Designing a minibinder against an archaeal SCP2 domain

A tyrosine on one of the target's helices was the landmark of this site, offering an aromatic ring to lean on and a backbone available for hydrogen bonding. The target was an SCP2 domain-containing protein from Archaea, and the binder was a helical protein of 91 residues.

Target sequence: MTMEAKIQELIDKCNNKMAENEEMRKEVESLKKVFNFDLDTEKYSMKLENAKIGDFKPEFAEDADVVVTTTPEYFEQLLSGDLRPMRAYITKKITIKGKIQDLMFLKKFF

Starting binder: GKSYAEKFIELLAKMAEAAEDGDQSKLMDMFKDFLKDNGIDVDSDDELDKVYDEDMAEYAPGFAIRAAAKSSSPLAQFYLLQYLLNLLRNN

The two are predicted to dock like this:
Amino acid sequence: MTMEAKIQELIDKCNNKMAENEEMRKEVESLKKVFNFDLDTEKYSMKLENAKIGDFKPEFAEDADVVVTTTPEYFEQLLSGDLRPMRAYITKKITIKGKIQDLMFLKKFF
Amino acid sequence: GKSYAEKFIELLAKMAEAAEDGDQSKLMDMFKDFLKDNGIDVDSDDELDKVYDEDMAEYAPGFAIRAAAKSSSPLAQFYLLQYLLNLLRNN
């Protein structure tokens, strides 16, 4: 069994939550992000745009803004709650890479 | 004075800065120190992680979205991923 069906459930639940919550939807509407999920033996891409996650494919997108790297086993544990996200991050069970932008923008935020 | 929520958001910003300049392995030590400074003493990493997840869910949804929108920082994107994962686990 691949993670595809579980990821589709994730996408559907997230889309439902964004659709139900007007405040969240308004905050997220300006985001446009293309994600690649590199799960070692499985590859996925998806797009967050207009407060909806779509374009879900079992392949990498060429123009990804964010690359998430983990394993199917760790990802399943993250979904079940057996592995907590920040613990996974600090122990490098999940890594995130994004495009490096101007650091001056980051300074303005902080 | 600042509310607990405002202090937690400031901590997330400091953690993002620290992760870019240093070792990400120390981020939860920063949170443990934050809890201690606010009168909260946790006995285990499991309890620490649970409180972090609860505080993220309660106080940080807007921050996670805005940080991911304004920055391509890995930790800013991770805060957004954390938020989305928490939505699933909490229905």

In the starting model, binder Gln24, Leu27, Leu75 and Phe78 surrounded that tyrosine, target Tyr89. The binder's fourth helix lay along a largely hydrophobic surface, while Asp45, Asp49 and Asp53 on its third helix formed salt bridges with target Arg84 and Arg87. Every structure and outcome described here was computed, and none was measured. Each candidate was made from the best design so far, called the parent, and compared with it. All substitutions were in the binder.

1. With Asp23→Asn/Leu88→Ile, the modelled interface improved. Position 23, in the second helix, had no stable contact in either form. In the fourth helix, Leu88 had touched target Leu10, Lys13 and Leu79; isoleucine kept Leu10 and made a backbone hydrogen bond to Lys13. Binder Ile65 and Leu80 also gained target Leu31. The branched side chain may have seated the helix differently, but neither substitution was tested alone. Both were carried forward.

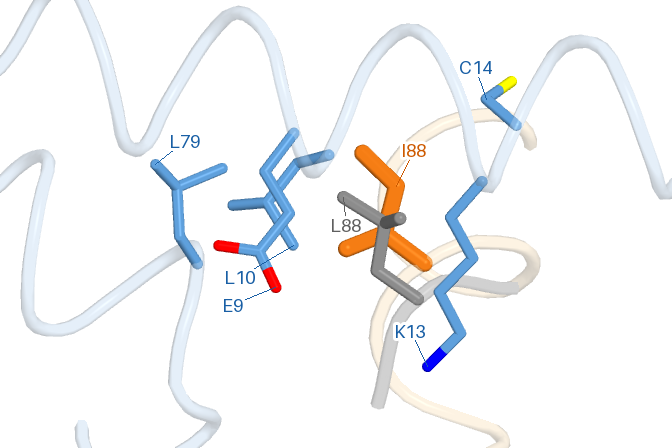
Leu88→Ile near target Leu10, Lys13 and Leu79, with the old side chain in gray, the new one in orange and target residues in blue. Here and below, any dashes link polar atoms that lie close in one sampled model; only those that persist from model to model count as bonds in the text.

2. The calculation favored Glu20→Asp/Tyr83→Phe. Position 20, in the first helix, made no lasting contact before or after. Tyr83, in the fourth, had rested against target Met24, and phenylalanine reached Val28 as well. Removing the hydroxyl plausibly suited these nonpolar neighbors, although the pair shared the credit. This candidate became the parent.

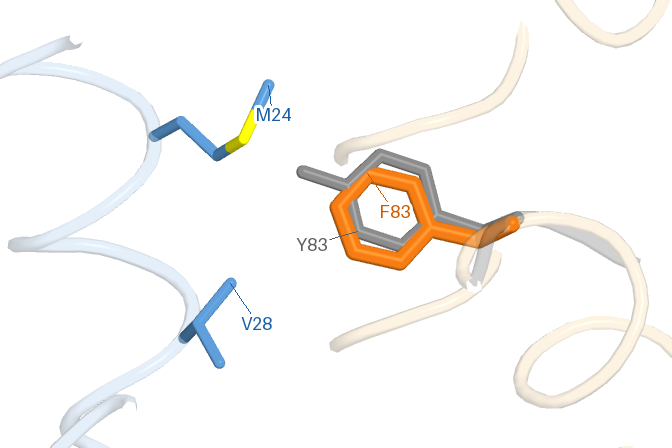
Tyr83→Phe beside target Met24 and Val28.

3. Phe83→Tyr/Ile88→Gln was disfavored. The restored tyrosine lost target Val28. Gln88 kept Leu10 and the backbone bond to Lys13 and added a hydrogen bond to the backbone of target Leu79, but binder Asn90 and Asn91 lost their backbone bonds to target Lys17. Both substitutions brought polar groups to hydrophobic surfaces, a cost that the new bond perhaps could not repay.

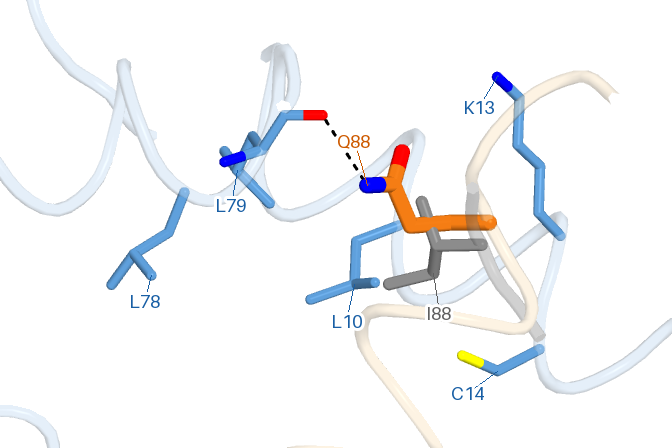
Ile88→Gln among target Leu10, Lys13 and Leu79.

4. The modelled interface deteriorated with Asp20→Asn alone. Neither residue held a steady contact with the target, so the contacts did not explain the result. The lost negative charge may have mattered at a distance or within the binder itself.

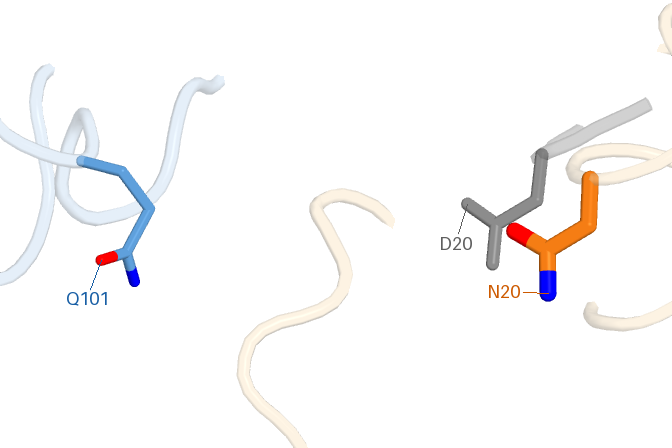
Asp20→Asn, shown with target Gln101.

5. Leu87→Arg was strongly disfavored by the calculation. From the fourth helix, the leucine had nestled among target Cys14, Met18 and Met24, whereas arginine retained only Met24. These sulfur-containing side chains made a greasy patch with little to offer a charged group, which probably accounted for the large loss.

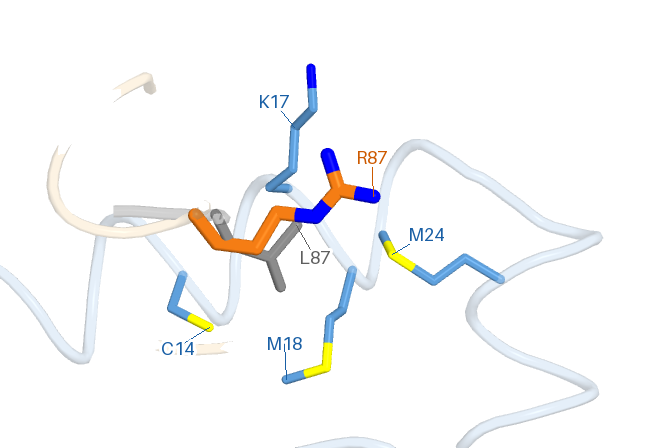
Leu87→Arg near target Cys14, Lys17, Met18 and Met24.

6. Under Ser25→Thr/Ile65→Met, the modelled interface deteriorated sharply. Ser25, in the second helix, had only grazed target Ile90, and threonine merely brushed Ile90 and Lys92. Met65, in the third helix, met the same target residues as isoleucine had: Glu27, Val28 and Leu31. Binder Leu80 even gained target Phe35 and Leu48. Methionine's flexibility or threonine's poorer fit in a helix could have been costly, but the contacts left so large a decline unexplained.

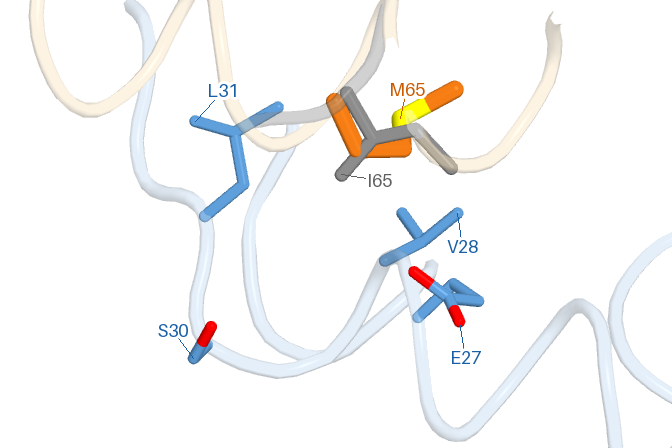
Ile65→Met against target Glu27, Val28 and Leu31.

7. The calculation strongly disfavored Leu75→Phe/Leu81→Arg. In the parent's fourth helix, Leu75 had leaned on target Tyr89, and Leu81 on target Phe37 and Val68. The candidate could not be placed reliably on the target, so its contacts were unknown. Burying a charge at position 81 was a likely problem, though the larger ring at 75 might also have interfered.

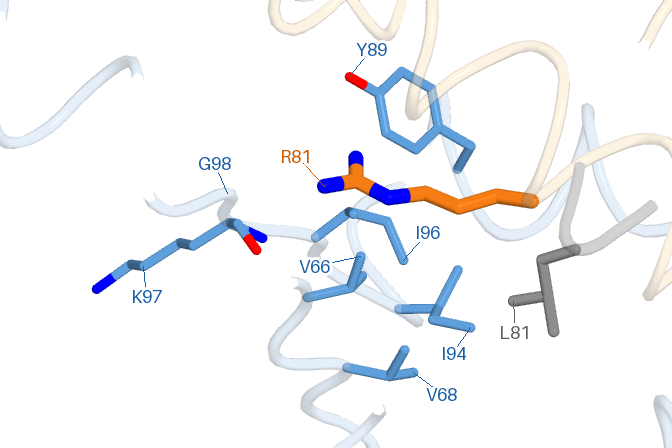
Leu81→Arg, laid onto the parent's pose, near target Val66, Val68, Tyr89 and Ile96.

8. Phe78→Leu improved the modelled interface. This fourth-helix position faced target Pro85, Met86, Tyr89, Ile94 and Ile96, and leucine held all but Ile94. Elsewhere, binder Leu81 lost target Val68, and binder Asn91 lost its backbone bond to target Lys17. The gain thus came despite lost contacts, suggesting that a smaller hydrophobic side chain fitted the hollow more comfortably. Leu78 joined the parent.

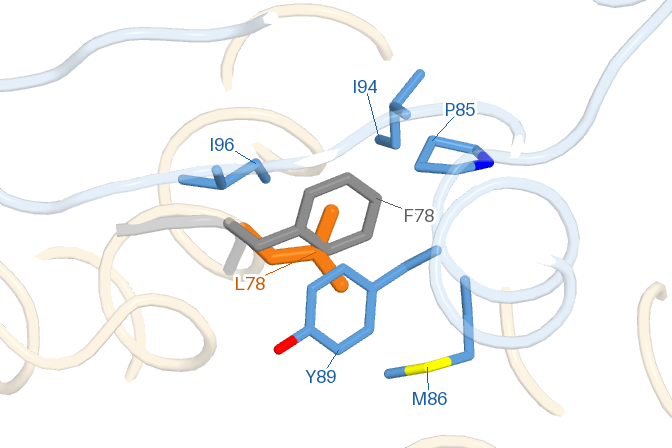
Phe78→Leu among target Pro85, Met86, Tyr89, Ile94 and Ile96.

9. Leu27→Ile/Leu75→Val left the modelled interface essentially unchanged. Position 27, in the second helix, still touched target Met86, Tyr89 and Ile90, and position 75 still met Tyr89. Binder Ile88 picked up target Cys14. The surface around the tyrosine seemed to tolerate this exchange of aliphatic shapes, but with no clear gain the parent was kept.

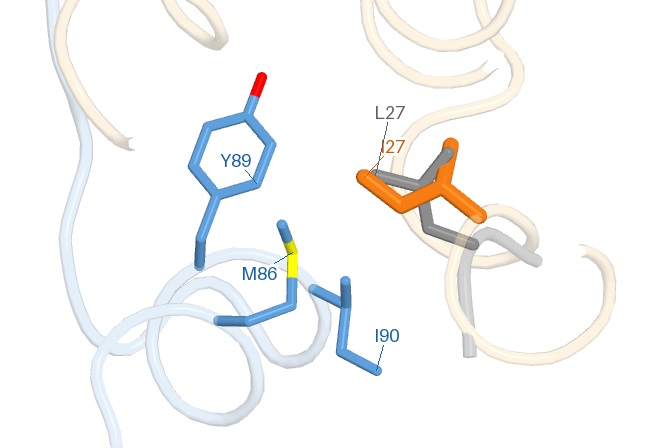
Leu27→Ile beside target Met86, Tyr89 and Ile90.

10. Gln24→Pro/Leu78→Phe was disfavored by the calculation. Proline, in the second helix, touched target Tyr89, Ile90 and Lys92 but could not supply glutamine's hydrogen bond to the Tyr89 backbone. Phe78 regained target Ile94, while both it and binder Leu27 lost target Met86. The return of the ring had reversed an earlier gain, so the proline's own effect remained uncertain.

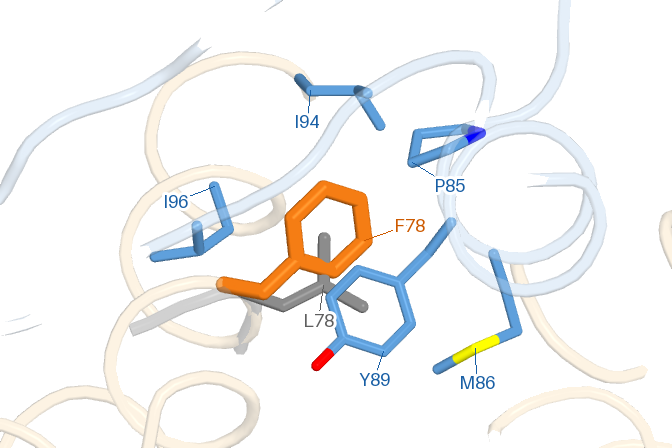
Leu78→Phe near target Pro85, Met86, Tyr89, Ile94 and Ile96.

11. Ile88→Asp caused the modelled interface to deteriorate. Aspartate stayed against target Leu10 and formed a salt bridge with Lys13. However, binder Leu85 lost target Pro85, and binder Leu87 lost target Met18. The ion pair apparently did not make up for placing a charge beside a leucine and loosening the neighboring packing.

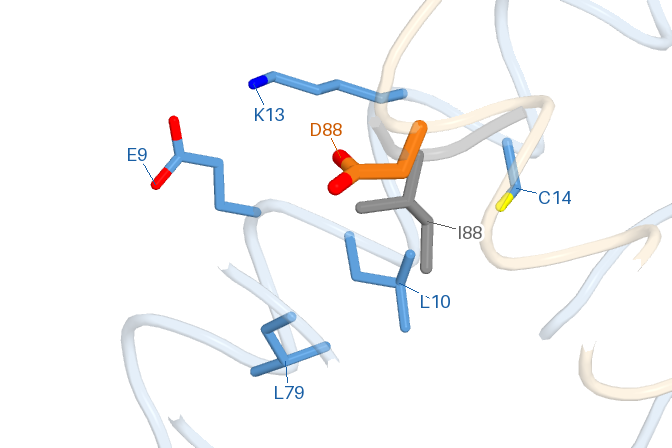
Ile88→Asp beside target Leu10 and Lys13.

12. The calculation disfavored Leu78→Trp/Ile88→Asp. Tryptophan reached target Leu78 and Ile94 and hydrogen-bonded to the backbone of target Pro85, but gave up Met86. Asp88 now had no stable partner, binder Phe83 lost target Val28, and binder Leu85 lost target Leu79 and Pro85. The bulky ring may have shifted the helix, although Asp88 had already been unfavorable alone.

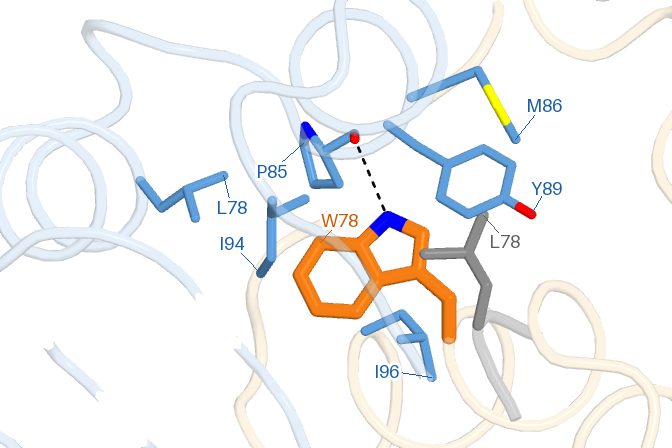
Leu78→Trp among target Leu78, Pro85, Met86, Tyr89, Ile94 and Ile96.

13. With Leu48→Tyr/Ala68→Val, both in the third helix, the modelled interface deteriorated severely. Leu48 had scarcely reached target Arg87, and Ala68 had made a backbone hydrogen bond to target Lys33. No trustworthy arrangement of the new complex emerged. Either larger side chain might have crowded the binder's own fold or hindered its approach to the target.

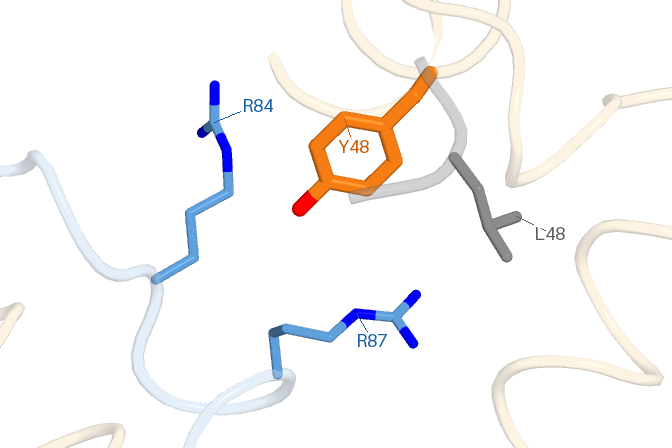
Leu48→Tyr, overlaid on the parent's pose, with target Arg84 and Arg87.

14. Gln77→Asp/Leu78→Gln, at adjacent fourth-helix positions, was disfavored. Asp77 turned a hydrogen bond with target Lys33 into a salt bridge and kept Val66, but lost Ile96. Gln78 retained target Tyr89 and Ile96 while letting go of Pro85 and Met86, and binder Pro74 also lost target Ile96. The added polarity seemed to have cost more in hydrophobic packing than the ion pair returned.

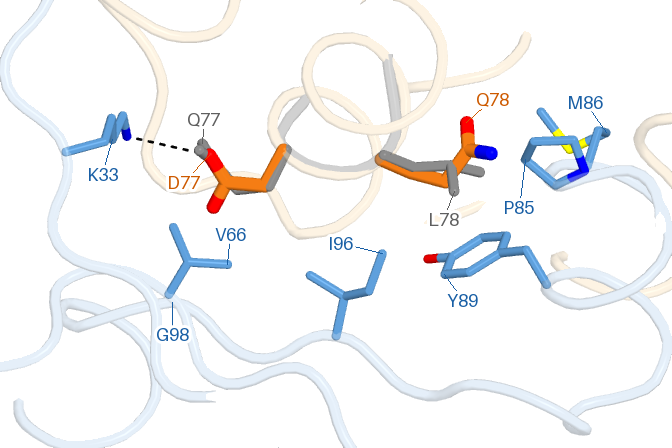
Gln77→Asp/Leu78→Gln near target Lys33, Val66, Pro85, Met86, Tyr89 and Ile96.

15. Asp45→Glu/Leu48→Glu was heavily disfavored by the calculation. In the parent's third helix, Asp45 had formed a salt bridge with target Arg87, which Leu48 only skimmed. The candidate's position on the target was too uncertain to assign contacts. Acidic groups might seem apt near arginines, but lengthening residue 45 could have spoiled the bridge, or charging residue 48 could have destabilized the binder.

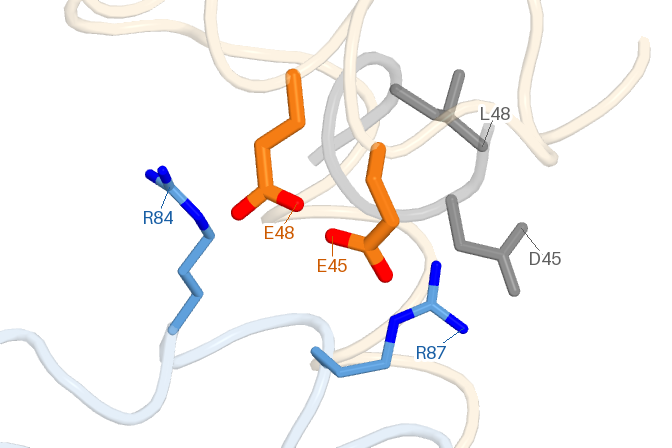
Asp45→Glu/Leu48→Glu, superimposed on the parent's pose, beside target Arg84 and Arg87.

16. The modelled interface deteriorated with Phe83→Met/Leu87→Ile. Methionine kept no steady hold on target Met24 or Val28, both of which the ring had covered. Ile87 retained target Cys14, Lys17 and Met24 but lost Met18. A few contacts appeared elsewhere, including binder Phe63 with target Phe109. Since both substitutions preserved hydrophobicity, shape probably mattered at this patch too.

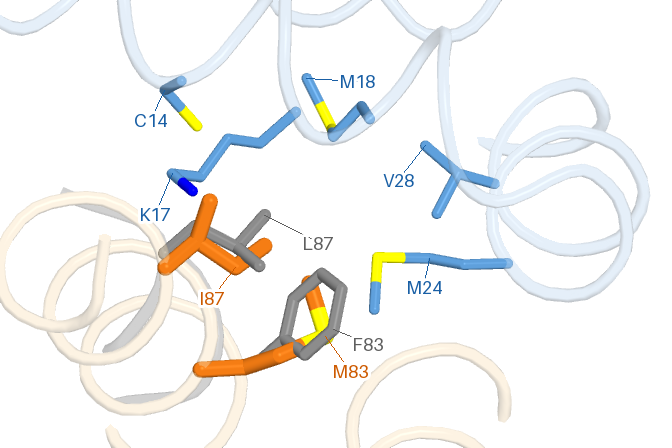
Phe83→Met/Leu87→Ile near target Cys14, Lys17, Met18, Met24 and Val28.

17. Phe83→Leu was disfavored by the calculation. Leucine lost target Val28 and made only glancing contact with Met24, and binder Leu87 slipped away from target Met18. This single substitution suggested that phenylalanine's reach was needed to span the patch and support the packing next to it.

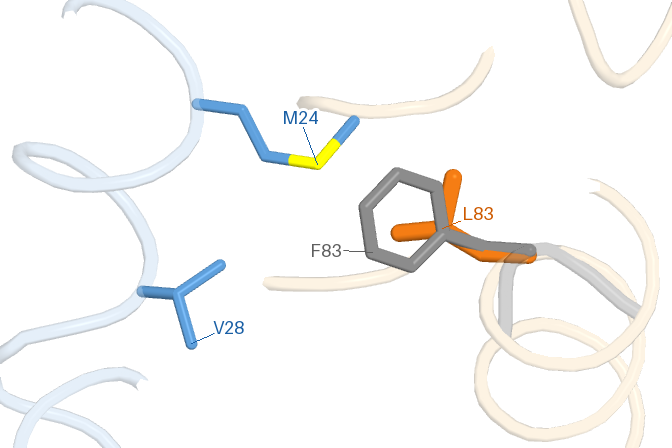
Phe83→Leu beside target Met24 and Val28.

The best design overall was candidate 8, which carried Glu20→Asp/Asp23→Asn/Phe78→Leu/Tyr83→Phe/Leu88→Ile. The calculation favored it strongly over the starting binder and modelled its interface with confidence, though whether it really binds remained unknown.

Final binder: GKSYAEKFIELLAKMAEAADDGNQSKLMDMFKDFLKDNGIDVDSDDELDKVYDEDMAEYAPGFAIRAAAKSSSPLAQLYLLQFLLNLIRNN

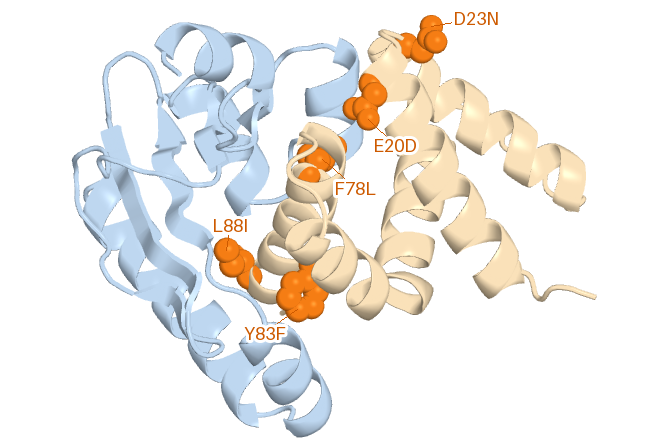
The whole final complex, with the target in pale blue, the binder in pale orange and side chains that differ from the start as orange spheres.

The predictions favored a fourth helix with well-fitted hydrophobic side chains. Binder position 78 did best with leucine against target Pro85, Met86, Tyr89 and Ile96. Position 83 did best with phenylalanine across target Met24 and Val28, position 87 with leucine among target Cys14, Met18 and Met24, and position 88 with isoleucine beside target Leu10. Binder positions 27 and 75 accepted modest aliphatic changes around target Tyr89, while Ile65 covered target Val28 and Leu31.

Polar contacts bordered this core. The favored model had binder Gln24 bonded to the backbone of target Tyr89, binder Ala68 and Gln77 bonded to target Lys33, and binder Arg66 paired with target Glu27. Binder Asp45, Asp49 and Asp53 bridged to target Arg84 and Arg87. None of these was varied alone, so their individual worth was unsettled.

The predictions argued against charge at binder positions 87 and 88, an aromatic ring at 78, leucine at 83 and asparagine at 20. From paired substitutions, they less certainly discouraged arginine at 81, methionine at 65, changes at 48 and added bulk at 68. Against this target, they favored preserving close nonpolar packing over trading it for another hydrogen bond or salt bridge.